Mutating a minibinder against a DUF2344 domain-containing protein

The target is a DUF2344 domain-containing protein from Euryarchaeota.

Target sequence: MSTNIRKLAGFVKALEKIGFNFNVRLFNNRLKLQKFVFLAKQYGIDLGYNFNLYIRGPYSPLLAEDYYRLSEEIEPIRVELPDDFLRLIKNKSERWLELASTVVMVKNRYPSIDDEKIIKIVLGNKPFTNEKELKKIICKLRKHKAI

Starting binder sequence: MKKRKLSPEELEELGKEAFEIMLRVAEKRLENPNFKPKERYLVEYLFEDGGYPEYEVESKEAALRLIEYIARYPDEDEPVVDVEEIE

Modelled complex:
Amino acid sequence: MSTNIRKLAGFVKALEKIGFNFNVRLFNNRLKLQKFVFLAKQYGIDLGYNFNLYIRGPYSPLLAEDYYRLSEEIEPIRVELPDDFLRLIKNKSERWLELASTVVMVKNRYPSIDDEKIIKIVLGNKPFTNEKELKKIICKLRKHKAI
Amino acid sequence: MKKRKLSPEELEELGKEAFEIMLRVAEKRLENPNFKPKERYLVEYLFEDGGYPEYEVESKEAALRLIEYIARYPDEDEPVVDVEEIE
């Protein structure tokens, strides 16, 4: 049994503190867990999954394989989640998480990029959002030290 | 390759290629805002939650590869997909 799935089990358990009770049968839960694990990397919480950009933001196929296995008897490794991380993600919608994680992924790919250029890239691929919404998301990400 | 189930590792490799395709036009426009590829295809996805990401790509082959990538991902919503050549 790999260390990754044991850390994932502990991570999912810790998320219960903000009311997230992971149910793998629910698509919105699977989408949110992908974004939570990705965003947690910004706080030094690395469960060992690699992420690529997908049409709904960052995604890891190995994470998906493992979260279907959480119904097995998995001995969790305790994972401590910083308050800034929990406040960032608590009660956030799928739309918000998709956009925020996409912003973070663009920033990670282009570390010297300024906010205006991040917004241009994201708007180019996600025309359903706007500059005002993305500025608010970037502000929240900075407030909670994700970027 | 035929429509066999891909391993997670194979999906990660396909995802790296798709990532490059999805960002390539946007990257070129960071340096040249007026950049226009010789061939232009728009790949559009429509989700029930009202999100509709779209990707401008530089060839029909790149568009088909994005569509193949989405078709291979096991846990995604099934969006309506449209592809068109644009000017």

Every structure and every effect on binding described here is predicted by computation, not measured.

1. How does Leu30→Asp + Glu76→Trp compare with the starting binder, the first baseline? Result: Predicted affinity falls sharply. In the baseline, Leu30 in helix 1 rests against target Lys117 and Ile121, and loop residue Glu76 against target Tyr54. The mutant cannot be placed reliably on the target, so its contacts are unknown, and neither mutation can be blamed alone.

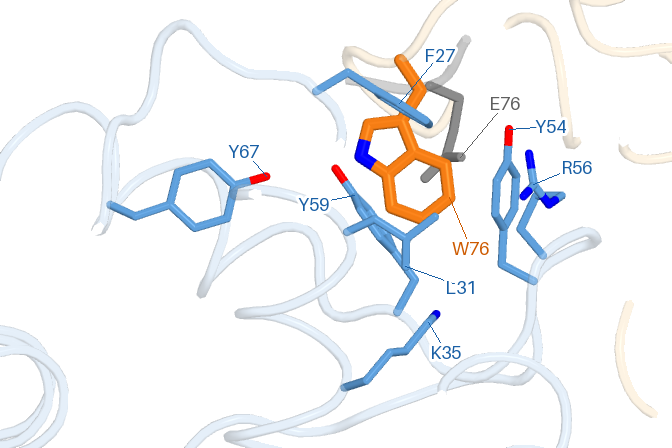
Glu76→Trp, with the old side chain in gray, the new one in orange and target residues, including Phe27, Tyr54 and Arg56, in blue. Here and below, any dashes link polar atoms that lie close in one sampled model; the description keeps to bonds found in a majority of the models.

2. What does Leu23→Lys do in helix 1? Result: The design is far less likely to bind, by the model. Leu23 makes a hydrophobic contact with target Leu53, whereas the lysine version yields no dependable bound structure. A charge is probably costly beside this nonpolar side chain, and leucine stays.

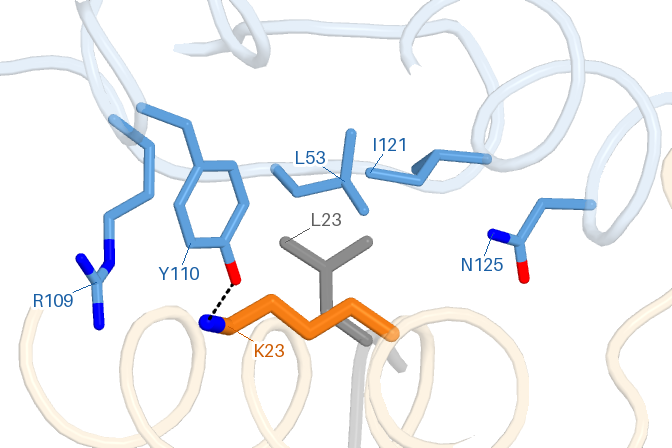
Leu23→Lys with target Leu53, Arg109, Tyr110, Ile121 and Asn125.

3. How does the loop mutation Tyr73→Glu fare? Result: Predicted affinity is about the same, so the baseline stands. Glutamate touches target Tyr54 and Tyr59 as tyrosine does, suggesting that the ring is dispensable. Elsewhere, binder Glu12 trades contacts with target Pro61 and Leu62 for a hydrogen bond to target Asn50.

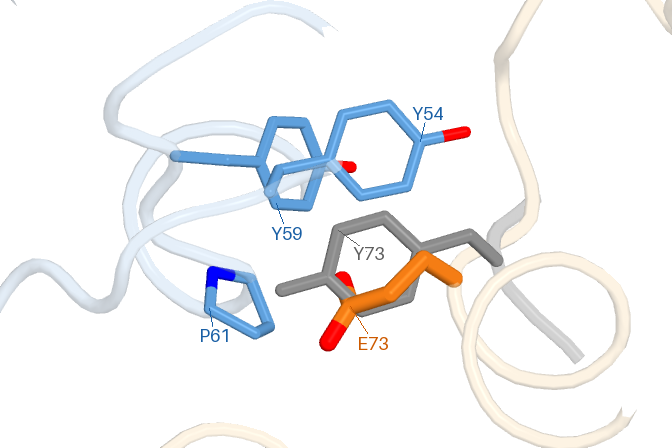
Tyr73→Glu beside target Tyr54, Tyr59 and Pro61.

4. What follows from Glu54→Trp in strand 2? Result: The modelled interaction is essentially unchanged, and the mutation is not kept. Tryptophan preserves the backbone-to-backbone hydrogen bond with target Asn125 and the contact with target Pro127. It loses another hydrogen bond to Asn125 but lies against that residue, which may compensate.

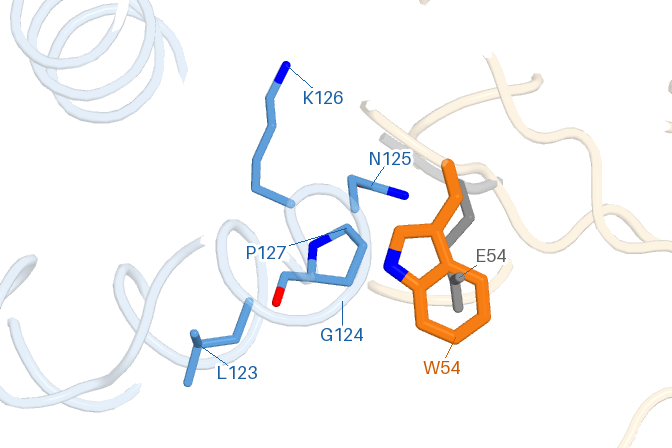
Glu54→Trp alongside target Leu123 through Pro127.

5. What is the effect of Pro8→Lys + Glu54→Asp + Tyr73→His? Result: The combination is predicted to weaken binding and is dropped. In helix 1, Lys8 forms a salt bridge with target Glu65 but lacks proline's contact with target Pro61. Binder Asp54 loses the hydrogen bonding to target Asn125, while binder His73 keeps tyrosine's partners. The lost backbone pairing is a plausible cause, though it is not tested separately.

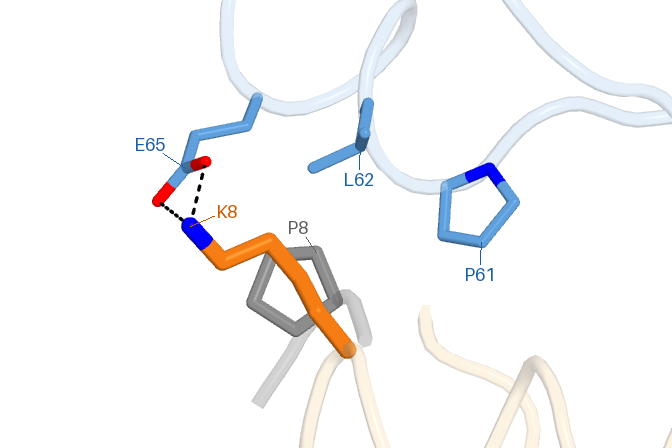
Pro8→Lys with target Pro61, Leu62 and Glu65.

6. What happens with Phe47→Leu + Pro53→Gly, in strands 1 and 2? Result: The modelled interface improves greatly, and this design becomes the baseline. Both original residues press against target Ile55. Leu47 retains only phenylalanine's contact with target Arg56, and Gly53 just grazes target Asn125 and Pro127. New hydrogen bonds join binder Tyr45 to the backbone of target Ile55, and the backbone of binder Ile70 to target Tyr54. Less bulk and a more flexible strand may let the binder settle around this target loop, but the credit belongs to the pair.

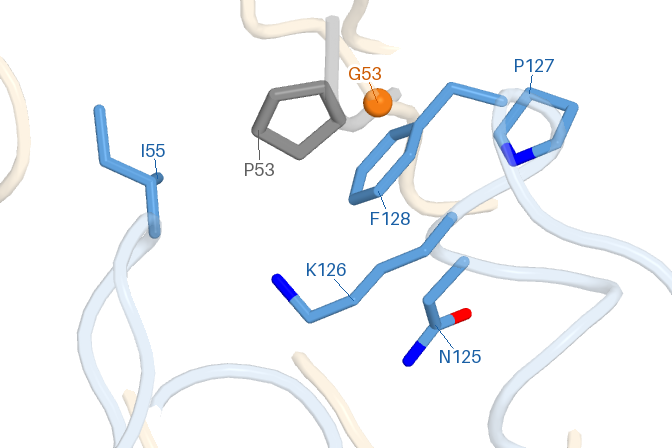
Pro53→Gly with target Ile55 and Asn125 through Phe128.

7. How does the loop mutation Pro79→Phe compare with this baseline? Result: The modelled interaction gets much weaker. Pro79 sits against target Ile55, while phenylalanine finds no lasting contact with the target. The compact, rigid proline may both fit that spot and shape the binder's loop, and it stays.

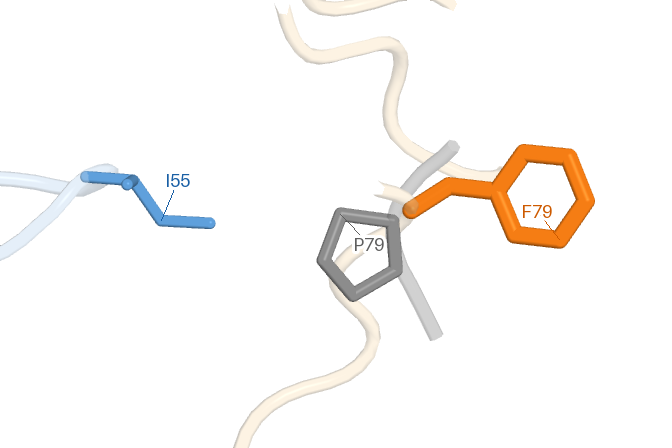
Pro79→Phe with target Ile55.

8. What comes of shortening a helix 1 side chain with Glu27→Asp? Result: By the model, the design is about as likely to bind, and the baseline holds. Aspartate gives up the salt bridge to target Arg109 but stays against target Tyr110 and adds a hydrogen bond to it. One polar interaction seems to substitute for the other.

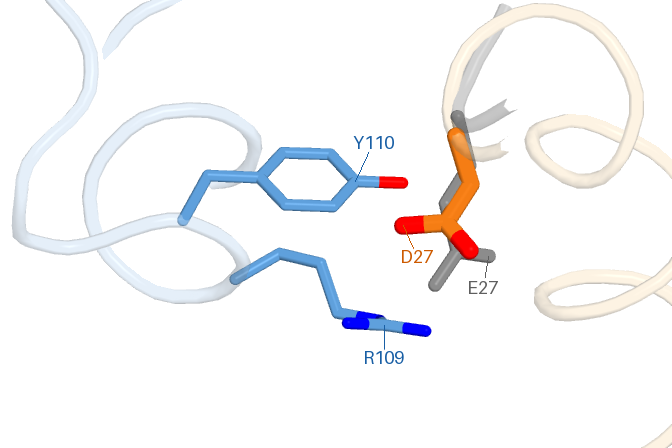
Glu27→Asp near target Arg109 and Tyr110.

9. How does Leu30→Glu affect the design? Result: Predicted affinity falls steeply, so leucine remains. From helix 1, Leu30 touches target Tyr110, Lys117 and Ile121. Glutamate forms a salt bridge with that lysine but loses the tyrosine and isoleucine. The charge pair apparently cannot repay the lost nonpolar contact, which also fits the outcome with Asp30 in design 1.

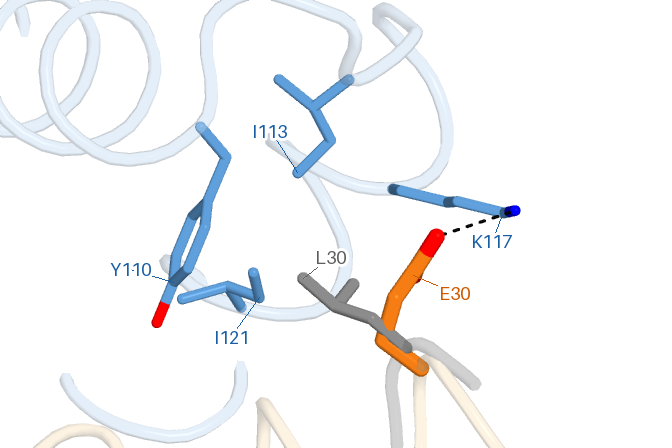
Leu30→Glu among target Tyr110, Ile113, Lys117 and Ile121.

10. What does Glu12→Arg + Met22→Ile + Pro74→Ile do? Result: The modelled interface deteriorates severely, and none of the mutations is kept. In helix 1, Glu12 has a backbone hydrogen bond with target Asn52, and Met22 lies against target Leu53 and Tyr54. The binder's loop residue Pro74 meets target Tyr59. Each replacement only skims the target, so any or all of these losses could be responsible.

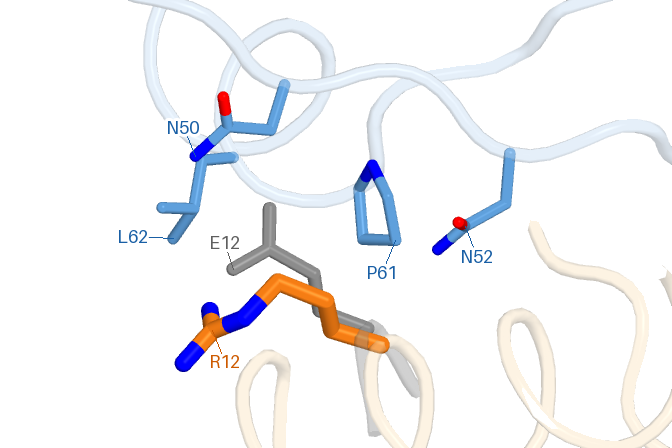
Glu12→Arg with target Asn50, Asn52, Pro61 and Leu62.

11. How does Lys16→Leu + Leu47→Tyr fare? Result: The pair is predicted to weaken binding greatly and is discarded. Position 16 in helix 1 hardly reaches target Asn52 with either side chain. Binder Tyr47 adds a hydrogen bond to target Tyr54 and contact with target Ile55, but binder Ile70 loses its bond to that same tyrosine, and binder Tyr52 leaves target Pro127. Restoring a ring at 47 may disturb the fit reached in design 6, although an effect of Leu16 cannot be excluded.

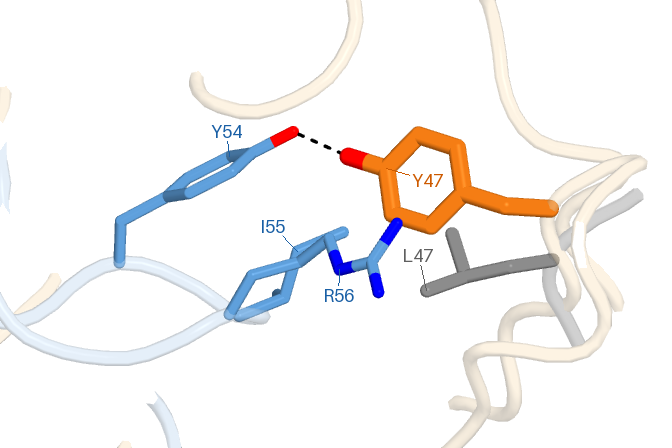
Leu47→Tyr beside target Tyr54, Ile55 and Arg56.

12. What follows from Leu23→Asn + Tyr52→Arg? Result: The model makes binding much less likely, and the baseline stands. In the baseline, Leu23 contacts target Tyr110, while Tyr52 in strand 2 lies against target Pro127 and Phe128 and hydrogen-bonds to the latter's backbone. Both replacements make only glancing contact. These ring-bearing target residues probably prefer nonpolar or aromatic partners, but the two effects cannot be separated.

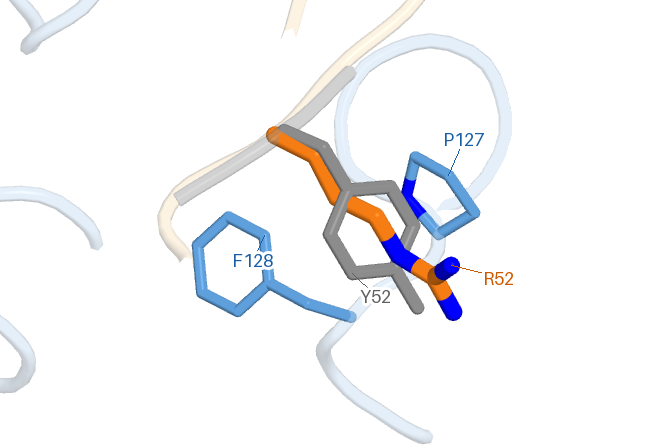
Tyr52→Arg with target Pro127 and Phe128.

13. What is the effect of Met22→Leu + Gly53→Ala + Ile70→Thr? Result: The modelled interaction gets weaker, so all three are set aside. Leu22 keeps target Leu53 but loses target Tyr54, and Thr70 in helix 2 touches that tyrosine without the earlier backbone hydrogen bond. Binder Ala53 meets target Ile55, whose backbone bond with binder Tyr45 disappears. The hydrogen bonds gained in design 6 are thus undone, which may explain the decline without identifying the mutation behind it.

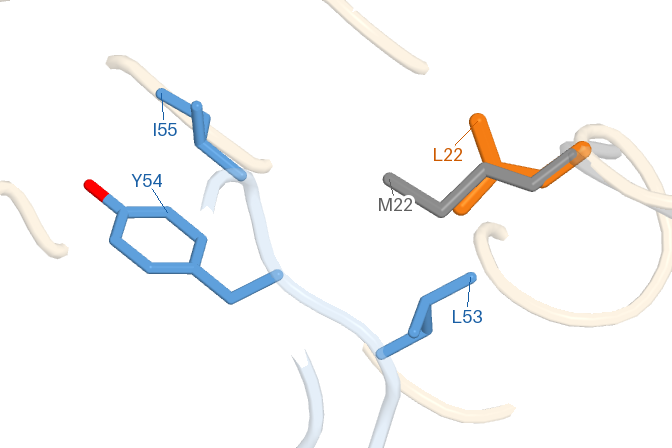
Met22→Leu near target Leu53, Tyr54 and Ile55.

14. What happens with Glu54→Gln in strand 2? Result: Predicted affinity rises, and the mutation joins the baseline. Glutamine keeps the backbone pairing with target Asn125 and the contact with target Pro127. It also rests against Asn125 and hydrogen-bonds to the backbone of target Gly124. Its amide can donate a hydrogen bond, as charged glutamate cannot. Since uncharged tryptophan brings no gain here, the new bond is a likelier explanation than charge removal alone.

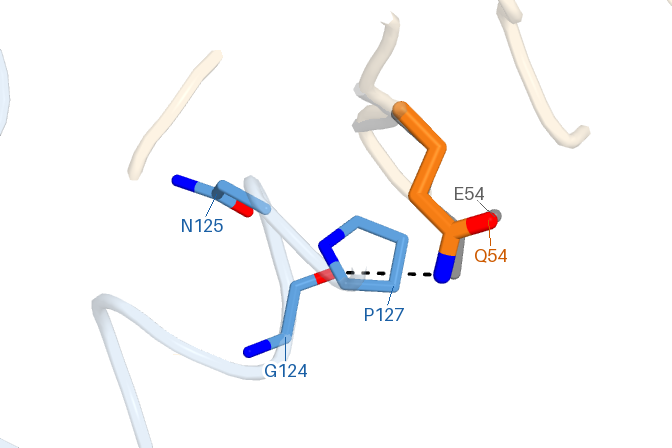
Glu54→Gln with target Gly124, Asn125 and Pro127.

15. How does Phe19→Asn + Glu44→Lys + Val83→Met compare? Result: The design is more likely to bind, by the model, and becomes the baseline. In helix 1, Phe19 contacts target Leu53, Met105 and Arg109. Asparagine instead sits against target Asn52 and Leu53 and hydrogen-bonds to the leucine's backbone. Binder positions 44 and 83, in strands 1 and 3, have no persistent target contact before or after. The new bond is a plausible contributor, but indirect effects of the other mutations remain possible.

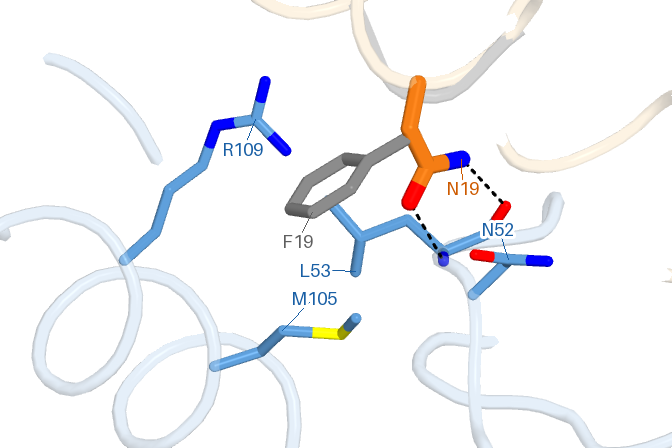
Phe19→Asn among target Asn52, Leu53, Met105 and Arg109.

16. What does Glu20→Leu do in helix 1? Result: Predicted affinity holds roughly level, and the baseline is retained. Glutamate's salt bridge with target Arg109 gives way to a faint leucine contact. As in design 8, a salt bridge to this arginine appears expendable.

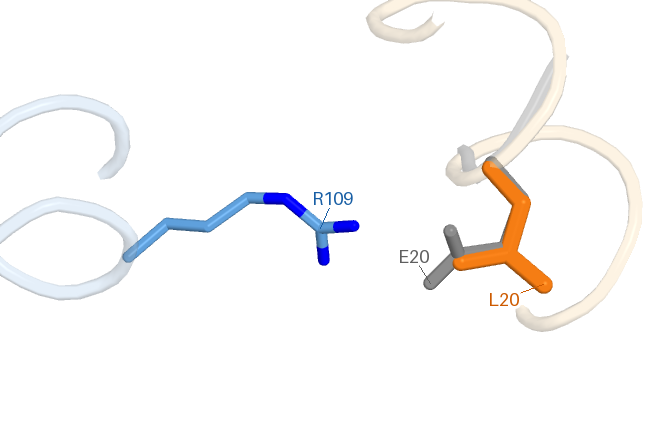
Glu20→Leu beside target Arg109.

The best design overall is design 15, which carries Phe19→Asn + Glu44→Lys + Phe47→Leu + Pro53→Gly + Glu54→Gln + Val83→Met. By the model, it is far more likely to bind than the starting binder, and its interface is predicted with confidence.

Final binder sequence: MKKRKLSPEELEELGKEANEIMLRVAEKRLENPNFKPKERYLVKYLLEDGGYGQYEVESKEAALRLIEYIARYPDEDEPVVDMEEIE

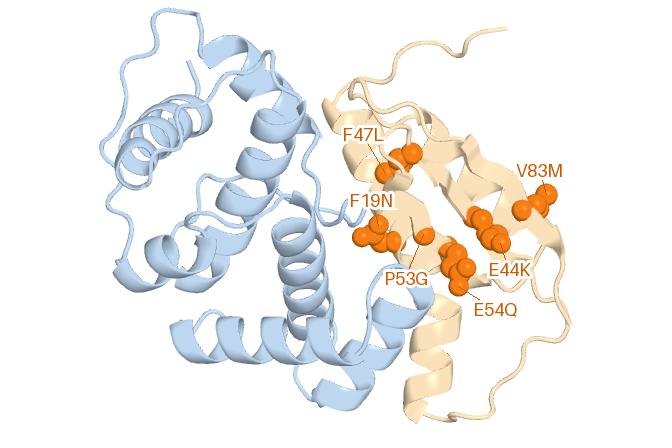
The whole final complex, with the target in pale blue, the binder in pale orange and side chains that differ from the start as orange spheres.

What does this target want from a binder? The predictions favor hydrogen bonds to the backbone of two target loops. Binder Asn19 and Tyr45 reach target Leu53 and Ile55, while binder Gln54 engages target Gly124 and Asn125. Around target Ile55, they favor modest bulk on the binder: leucine at 47 together with glycine at 53, and proline at 79.

They also favor nonpolar side chains at binder positions 23 and 30, where the final design's leucines meet target Leu53 and the patch around target Tyr110 and Lys117. Binder Met22, Tyr52 and Ile70 look worth keeping, though that evidence comes from combined mutations. Binder positions 20, 27 and 73 each tolerate the single mutation tried.

The predictions argue against lysine at 23, an acidic residue at 30 and phenylalanine at 79, and less certainly against a ring at 47 or aspartate at 54. A new salt bridge appears to be a poor trade for nonpolar contact or backbone pairing.